Nanobody variants against 7,8-dihydroneopterin aldolase

The site on this 7,8-dihydroneopterin aldolase, from the Bacteroidota/Chlorobiota group, posed a problem of mixed chemistry. Its helices and connecting loop were rich in arginine, whose positive tip sits on a flexible hydrocarbon stem, yet acidic and hydrophobic side chains lay close by.

The target sequence was: MSLGTVRLINAVFYAHHGVMQEEHRIGGRYEVDVSVDLDFKAAAESDDLSRTVDYERIYRLVQELVTRNRFYLIEKLAYLIAQRVLDAYACVQGIEVTVRKPNPPVGGPCDRAEAVYRYRRVGEPA

The starting nanobody, of 120 residues, was: EVQLVESGGGVVQPGGSLRLSCAASGFKFSLYNMSWVRQAPGKGPEWVSSINVFGDLTYYADSVKGRFTISRDNSKNTLYLQMNSLRPEDTALYYCAREVLVDDVEFGKSSQGTLVTVSS

The predicted pose of the binder on its target:
Amino acid sequence: MSLGTVRLINAVFYAHHGVMQEEHRIGGRYEVDVSVDLDFKAAAESDDLSRTVDYERIYRLVQELVTRNRFYLIEKLAYLIAQRVLDAYACVQGIEVTVRKPNPPVGGPCDRAEAVYRYRRVGEPA
Amino acid sequence: EVQLVESGGGVVQPGGSLRLSCAASGFKFSLYNMSWVRQAPGKGPEWVSSINVFGDLTYYADSVKGRFTISRDNSKNTLYLQMNSLRPEDTALYYCAREVLVDDVEFGKSSQGTLVTVSS
Repeated sequence: MSLGTVRLINAVFYAHHGVMQEEHRIGGRYEVDVSVDLDFKAAAESDDLSRTVDYERIYRLVQELVTRNRFYLIEKLAYLIAQRVLDAYACVQGIEVTVRKPNPPVGGPCDRAEAVYRYRRVGEPA
Repeated sequence: EVQLVESGGGVVQPGGSLRLSCAASGFKFSLYNMSWVRQAPGKGPEWVSSINVFGDLTYYADSVKGRFTISRDNSKNTLYLQMNSLRPEDTALYYCAREVLVDDVEFGKSSQGTLVTVSS
């Protein structure tokens, strides 16, 4: 069994949410990568989308989670994205979700802060 | 599979109150935004209220704003709808749903809803 990787790289969103947003900041830019490992050999051989992950649906899922939820920690967003993708696609053997916050409010010059959540299903090594 | 069991409906007079519950199983409840949807006799489904994964952001249809309160308890996998100042036009079969996308919801397999009847 060989694993391939499908990635969504640098999906960009601007969060605009209620009380927490007003208290801490006036909106912010969030950058998201989603990288999934799966055996997509059957999909590749048959050119069949139903046998692989749909990165367009992953993008919309990420968009929903970022824009319709208020969060304090980017770790929460990374975790939620990973769990929802794993729940939607049993064929995914491993996932890595990166959430970046450029120009973070850390009291000095800093290009970005990021959280990376990694998970691999038990019992099936790559 | 998604399982959502609604309860708490009944017959109540105008101005009364009811609290609906939705017990969730078959999925990780705490990962999903949740909604209440109602269907009056002979009408299409109508969105009532939504709540985000943490319960700190809530949304209401104009027709229920100020009278209904949505809440959730992620430790009990349960969604609630507190309905106050009930009116005859609130008479409907109420369903809970998990949100797939912003304008797309998924009801429980074999969900029957819970009937709310407001009449004098």

All structures and binding outcomes described here were computed predictions, not measurements. Residues were numbered sequentially along each chain, without an antibody scheme. Each mutant was compared with its parent, the best design up to that point.

In terms of predicted binding, p.Tyr32Gln was a step backward from the starting design. The binder's Tyr32 had rested against target Arg84 and hydrogen-bonded to target Asp87, whereas the mutant could not be placed reliably. Glutamine can form hydrogen bonds too, so the reach and flat face of the ring probably mattered.

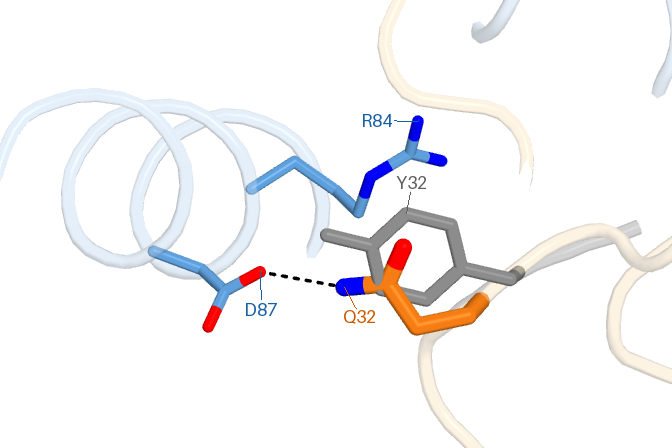
The p.Tyr32Gln substitution is shown beside target Arg84 and Asp87, with the old side chain gray, the new one orange and target residues blue. Dashes in these pictures mark polar contacts in a single prediction; a bond that most other predictions lack is treated as absent in the text.

Modelled affinity after p.Asn33Tyr/p.Asp56Trp stood far below that of the parent. Binder Asn33 had only grazed target Glu64, Arg68 and Asn69, and binder Asp56 had just reached target Arg70. Two large rings may have crowded this region, but no dependable complex emerged to show whether either did.

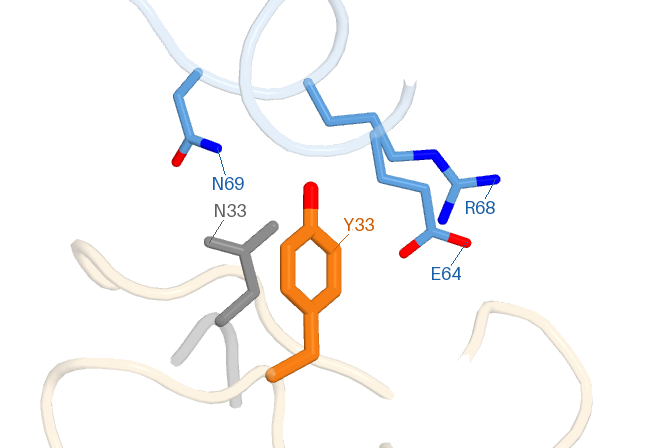
The p.Asn33Tyr substitution is shown with target Glu64, Arg68 and Asn69.

According to the structural model, p.Tyr59Trp greatly increased binding, and this mutant became the parent. Tyrosine had scarcely met target Arg68, while tryptophan packed against it, probably because the larger ring offered the arginine a broader surface. Elsewhere, target Glu64 gained packing from binder Leu101 and a backbone hydrogen bond with binder Val102, and it no longer lay near the like charge of binder Glu99.

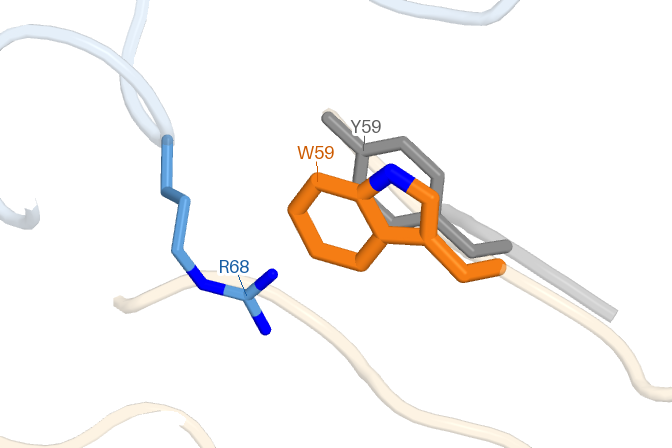
The p.Tyr59Trp substitution is shown with target Arg68.

For predicted binding, p.Trp59Tyr/p.Val102Gly was a large step backward. The pair removed the tryptophan lying against target Arg68 and the valine side chain lying against target Glu64 and Arg68, and the mutant's position on the target was uncertain. Taking support from the same arginine at both positions was a plausible cause.

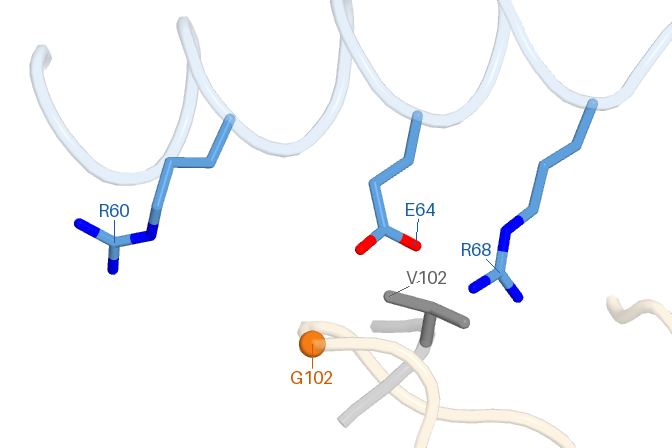
The p.Val102Gly substitution is shown with target Arg60, Glu64 and Arg68.

Expected affinity after p.Leu31His/p.Val102Asp fell far below the parent's. Binder Leu31 had touched target Gln83 and made a backbone hydrogen bond to target Arg84, while binder Val102 had sat against target Glu64. Aspartate beside that glutamate could have been repelled, although without a trustworthy structure this pair could not settle which substitution was responsible.

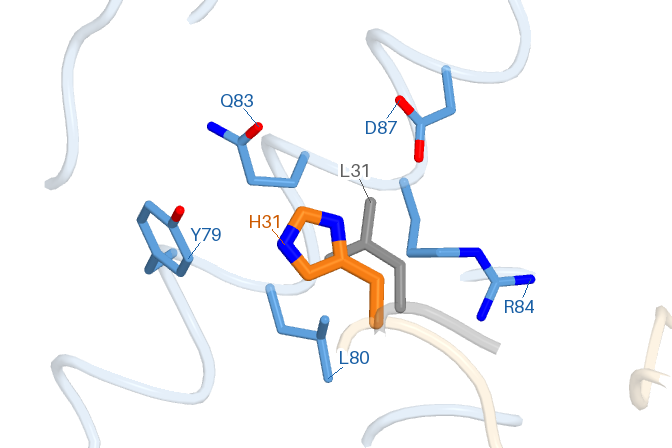
The p.Leu31His substitution is shown with target Tyr79, Leu80, Gln83, Arg84 and Asp87.

In the model, p.Leu101Trp/p.Asp103Gly sharply decreased binding. Binder Leu101 had nestled among target Arg60, Leu61 and Glu64, but tryptophan lay against target Arg57 instead. Glycine gave up the salt bridge from binder Asp103 to target Arg60. Binder Asp104 also lost its bridge to target Arg57, and binder Val102 its packing on target Arg68, suggesting a disturbance along the whole binder loop.

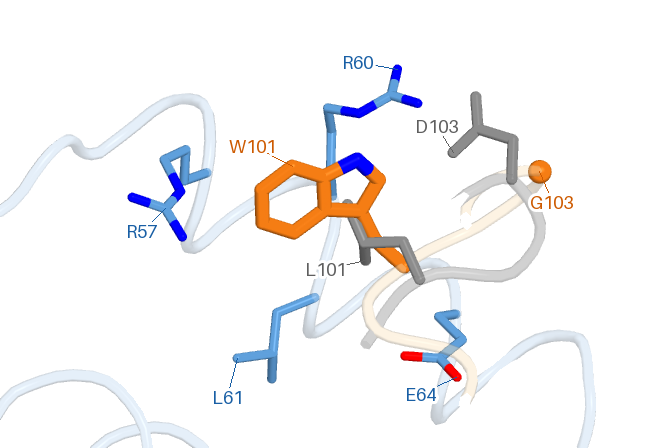
The p.Leu101Trp/p.Asp103Gly substitutions are shown with target Arg57, Arg60, Leu61 and Glu64.

In terms of computed binding, p.Val53Thr/p.Leu101Tyr was a major setback. Threonine formed hydrogen bonds to target Asn69, which valine had only brushed, and tyrosine bonded to target Arg57 while giving up leucine's packing on target Glu64. The hydrogen bonds from binder Asn52 to target Asn69 and from binder Val102 to target Glu64 disappeared, and binder Glu99 again approached that glutamate. The new polar contacts apparently did not repay those they displaced.

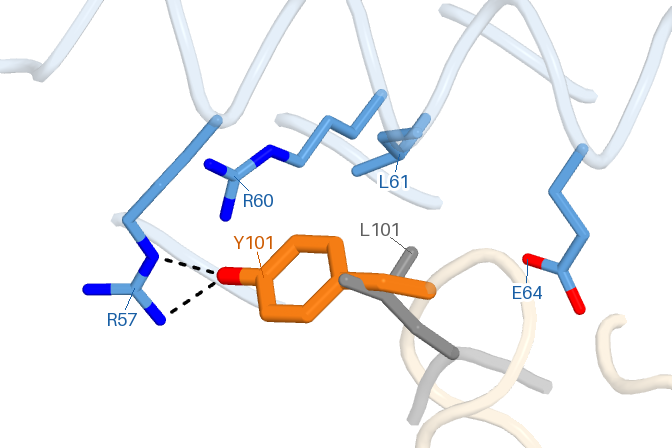
The p.Leu101Tyr substitution is shown with target Arg57, Arg60, Leu61 and Glu64.

Predicted affinity after p.Val102Leu/p.Asp103Ile stood far below that of the parent. Where valine had fitted against target Glu64 and Arg68, leucine merely skimmed target Gln63 and Glu64, and isoleucine could not replace the salt bridge to target Arg60. Binder Val100 lost its backbone hydrogen bond to target Arg84, and binder Asp104 its bridge to target Arg57. Added hydrophobic bulk seemed a poor exchange for fit and charge pairing.

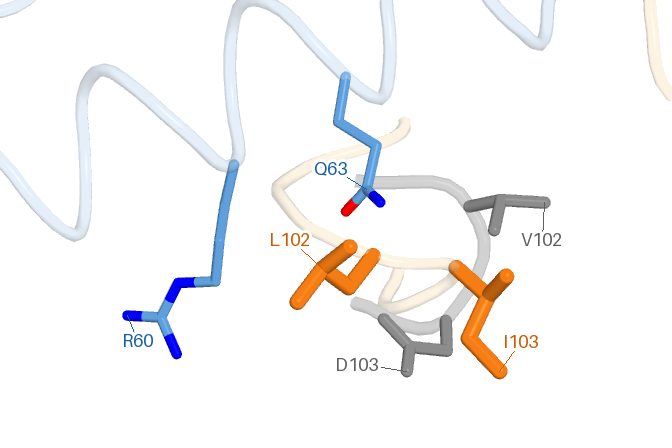
The p.Val102Leu/p.Asp103Ile substitutions are shown with target Arg60 and Gln63, with the old binder laid onto the new pose.

According to the structural model, p.Leu31His/p.Asp104Glu increased binding, and both substitutions were carried forward. Histidine kept leucine's contacts with target Gln83 and Arg84 and added packing on target Tyr79 and Leu80. Glutamate preserved the salt bridge to target Arg57. The wider packing offered an explanation, though neither substitution was tested alone. Histidine's acceptance here also pointed toward the aspartate as the liability in p.Leu31His/p.Val102Asp.

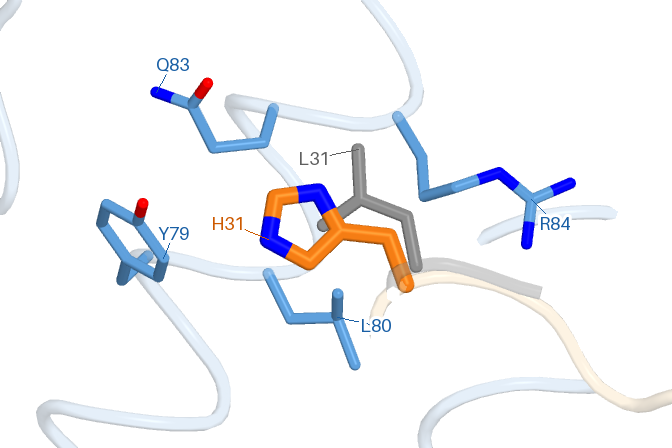
The p.Leu31His substitution is shown with target Tyr79, Leu80, Gln83 and Arg84.

For modelled binding, p.Leu57Asp/p.Val102Tyr was a step back from the new parent. Aspartate traded leucine's packing on target Arg70 for a salt bridge to it. Tyrosine retained the backbone hydrogen bond to target Glu64 and contact with target Arg68, but no longer packed on the glutamate. The added charge pair may have been worth less than the surrendered packing.

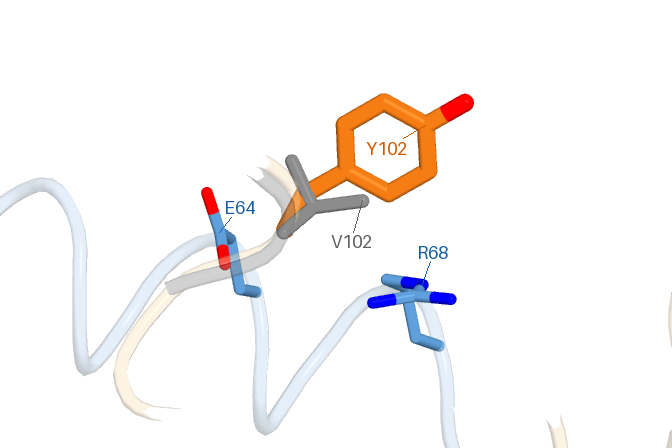
The p.Val102Tyr substitution is shown with target Glu64 and Arg68.

Computed affinity after p.Val102Gly alone was below the parent's. The backbone hydrogen bond to target Glu64 survived, but packing on target Glu64 and Arg68 vanished, as did the bridge from binder Asp103 to target Arg60. Valine therefore probably both supplied surface and steadied its neighbour, which flexible glycine could not do.

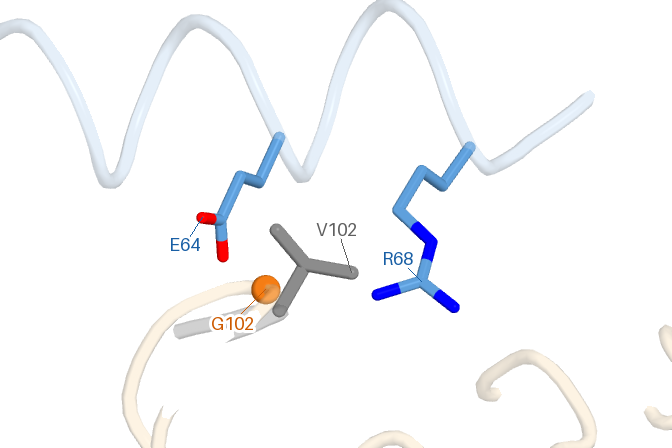
The p.Val102Gly substitution is shown with target Glu64 and Arg68.

The model indicated that p.Leu57Met/p.Trp59Tyr decreased binding. Leucine had leaned on target Arg70 and tryptophan on target Arg68, whereas their replacements made only glancing contact with that loop. This agreed with the earlier preference for tryptophan and left methionine's own effect unresolved.

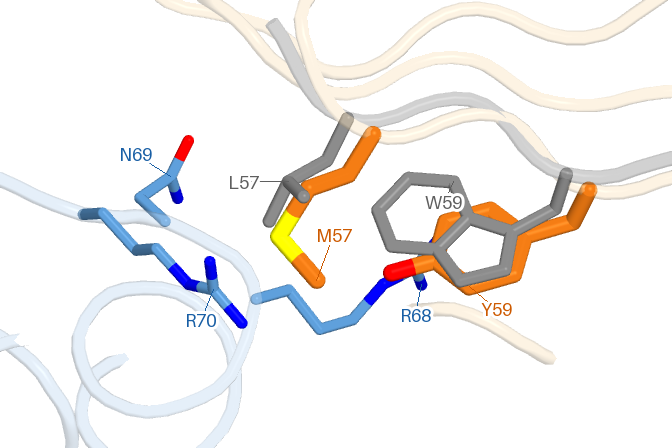
The p.Leu57Met/p.Trp59Tyr substitutions are shown with target Arg68, Asn69 and Arg70.

In terms of predicted binding, p.Val53Trp/p.Leu57Val was a large step backward. Binder Val53 had made a backbone hydrogen bond to target Asn69 and rested on target Leu80, with binder Leu57 against target Arg70. No convincing arrangement was found for the mutant. Tryptophan may have been too bulky for its space, or valine too short to reach the arginine.

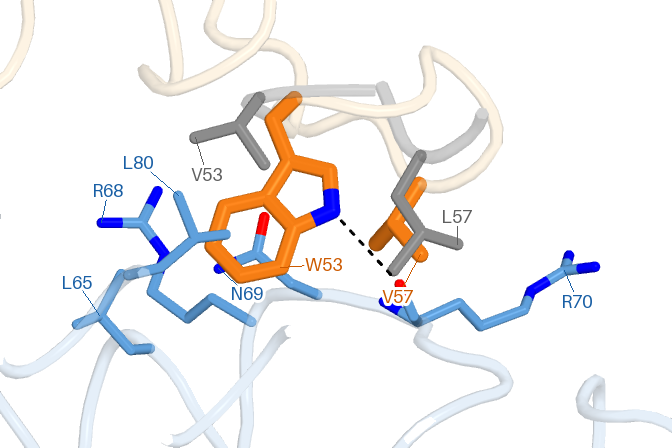
The p.Val53Trp/p.Leu57Val substitutions are shown with target Leu65, Arg68, Asn69, Arg70 and Leu80.

Expected affinity after p.Leu101Ile/p.Glu104Asp stood far below the parent's. Binder Leu101 had fitted among target Arg60, Leu61 and Glu64, and binder Glu104 had paired with target Arg57, but the mutant's placement was unreliable. Aspartate had made that same salt bridge in earlier parents, so isoleucine, which branches closer to the backbone than leucine, was the likelier, though unproven, cause.

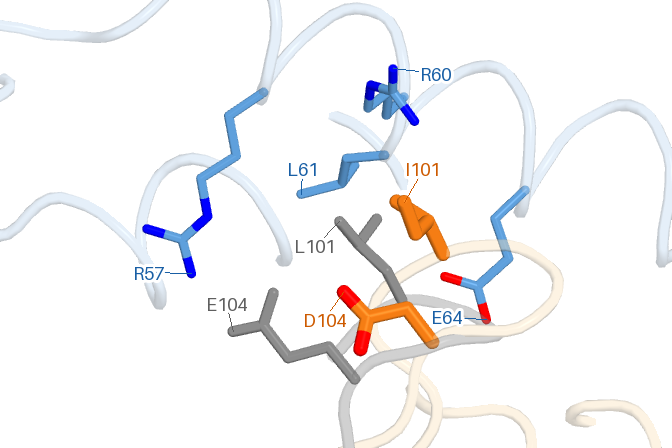
The p.Leu101Ile/p.Glu104Asp substitutions are shown with target Arg57, Arg60, Leu61 and Glu64.

According to the structural model, p.Val53Ile left binding about unchanged, and the parent was retained. Isoleucine kept the backbone hydrogen bond to target Asn69 and lay against that residue in place of target Leu80. The extra carbon appeared to exchange one contact for another of similar value.

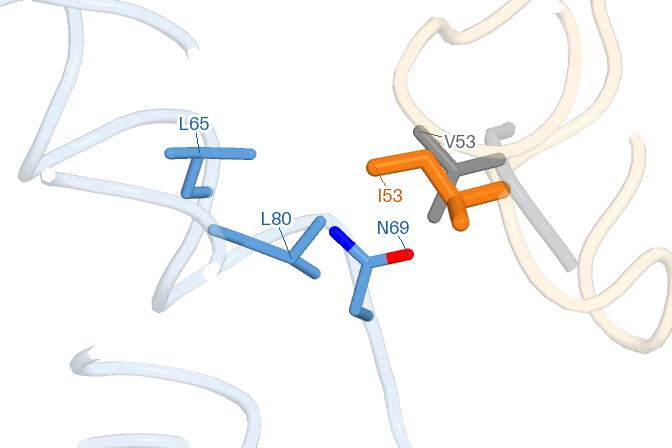
The p.Val53Ile substitution is shown with target Leu65, Asn69 and Leu80.

In terms of predicted binding, p.Phe54Met/p.Leu57Ile was an improvement over the parent, and both substitutions were kept. Methionine retained phenylalanine's contact with target Phe71 but not with target Lys76. Isoleucine stayed against target Arg70 and added target Asn69, while binder Val53 gained packing on target Phe71. A closer fit around the target loop was a plausible reason, though neither substitution could be credited alone.

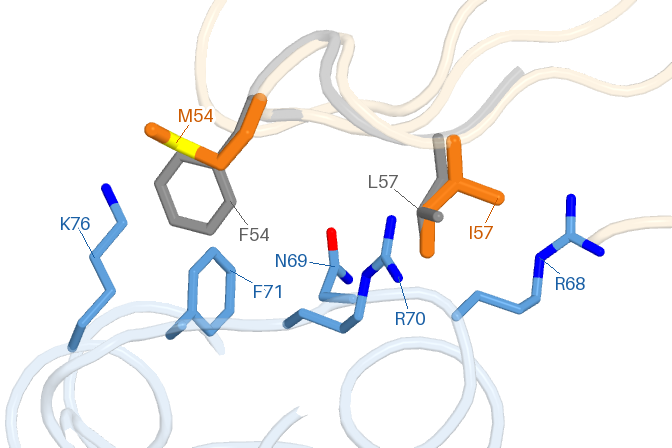
The p.Phe54Met/p.Leu57Ile substitutions are shown with target Arg68, Asn69, Arg70, Phe71 and Lys76.

This mutant, carrying p.Leu31His/p.Phe54Met/p.Leu57Ile/p.Tyr59Trp/p.Asp104Glu, was the best overall. Its interface was modelled with confidence, and it was predicted to bind far better than the starting nanobody.

Its sequence was: EVQLVESGGGVVQPGGSLRLSCAASGFKFSHYNMSWVRQAPGKGPEWVSSINVMGDITWYADSVKGRFTISRDNSKNTLYLQMNSLRPEDTALYYCAREVLVDEVEFGKSSQGTLVTVSS

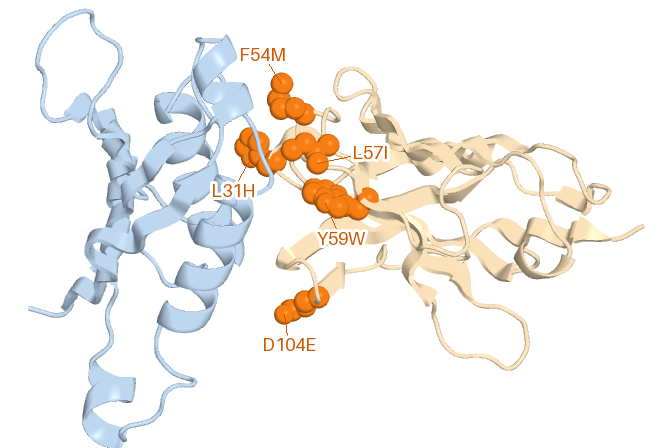
The final complex is shown with the target pale blue, the binder pale orange and the side chains that differ from the start as orange spheres.

The predictions favored a binder that met the target's arginines with both charge and packing. Binder Asp56, Glu99, Asp103 and Glu104 paired with target Arg70, Arg68, Arg60 and Arg57, respectively, and binder Arg98 with target Asp87. Rings suited binder position 59, with tryptophan against target Arg68, and position 32, with tyrosine against target Arg84. Binder His31 covered target Tyr79, Leu80 and Gln83. The target loop took hydrogen bonds from binder Asn52 and moderately sized hydrophobic side chains at binder positions 53, 54 and 57. Around target Glu64, the preference was for binder Leu101 and Val102, since every mutant altering either fared worse, though most carried a second substitution. The predictions argued against glycine or an acid at binder position 102, against losing the acid at 103 and, on the evidence of paired substitutions, against large rings at 33, 53, 56 and 101.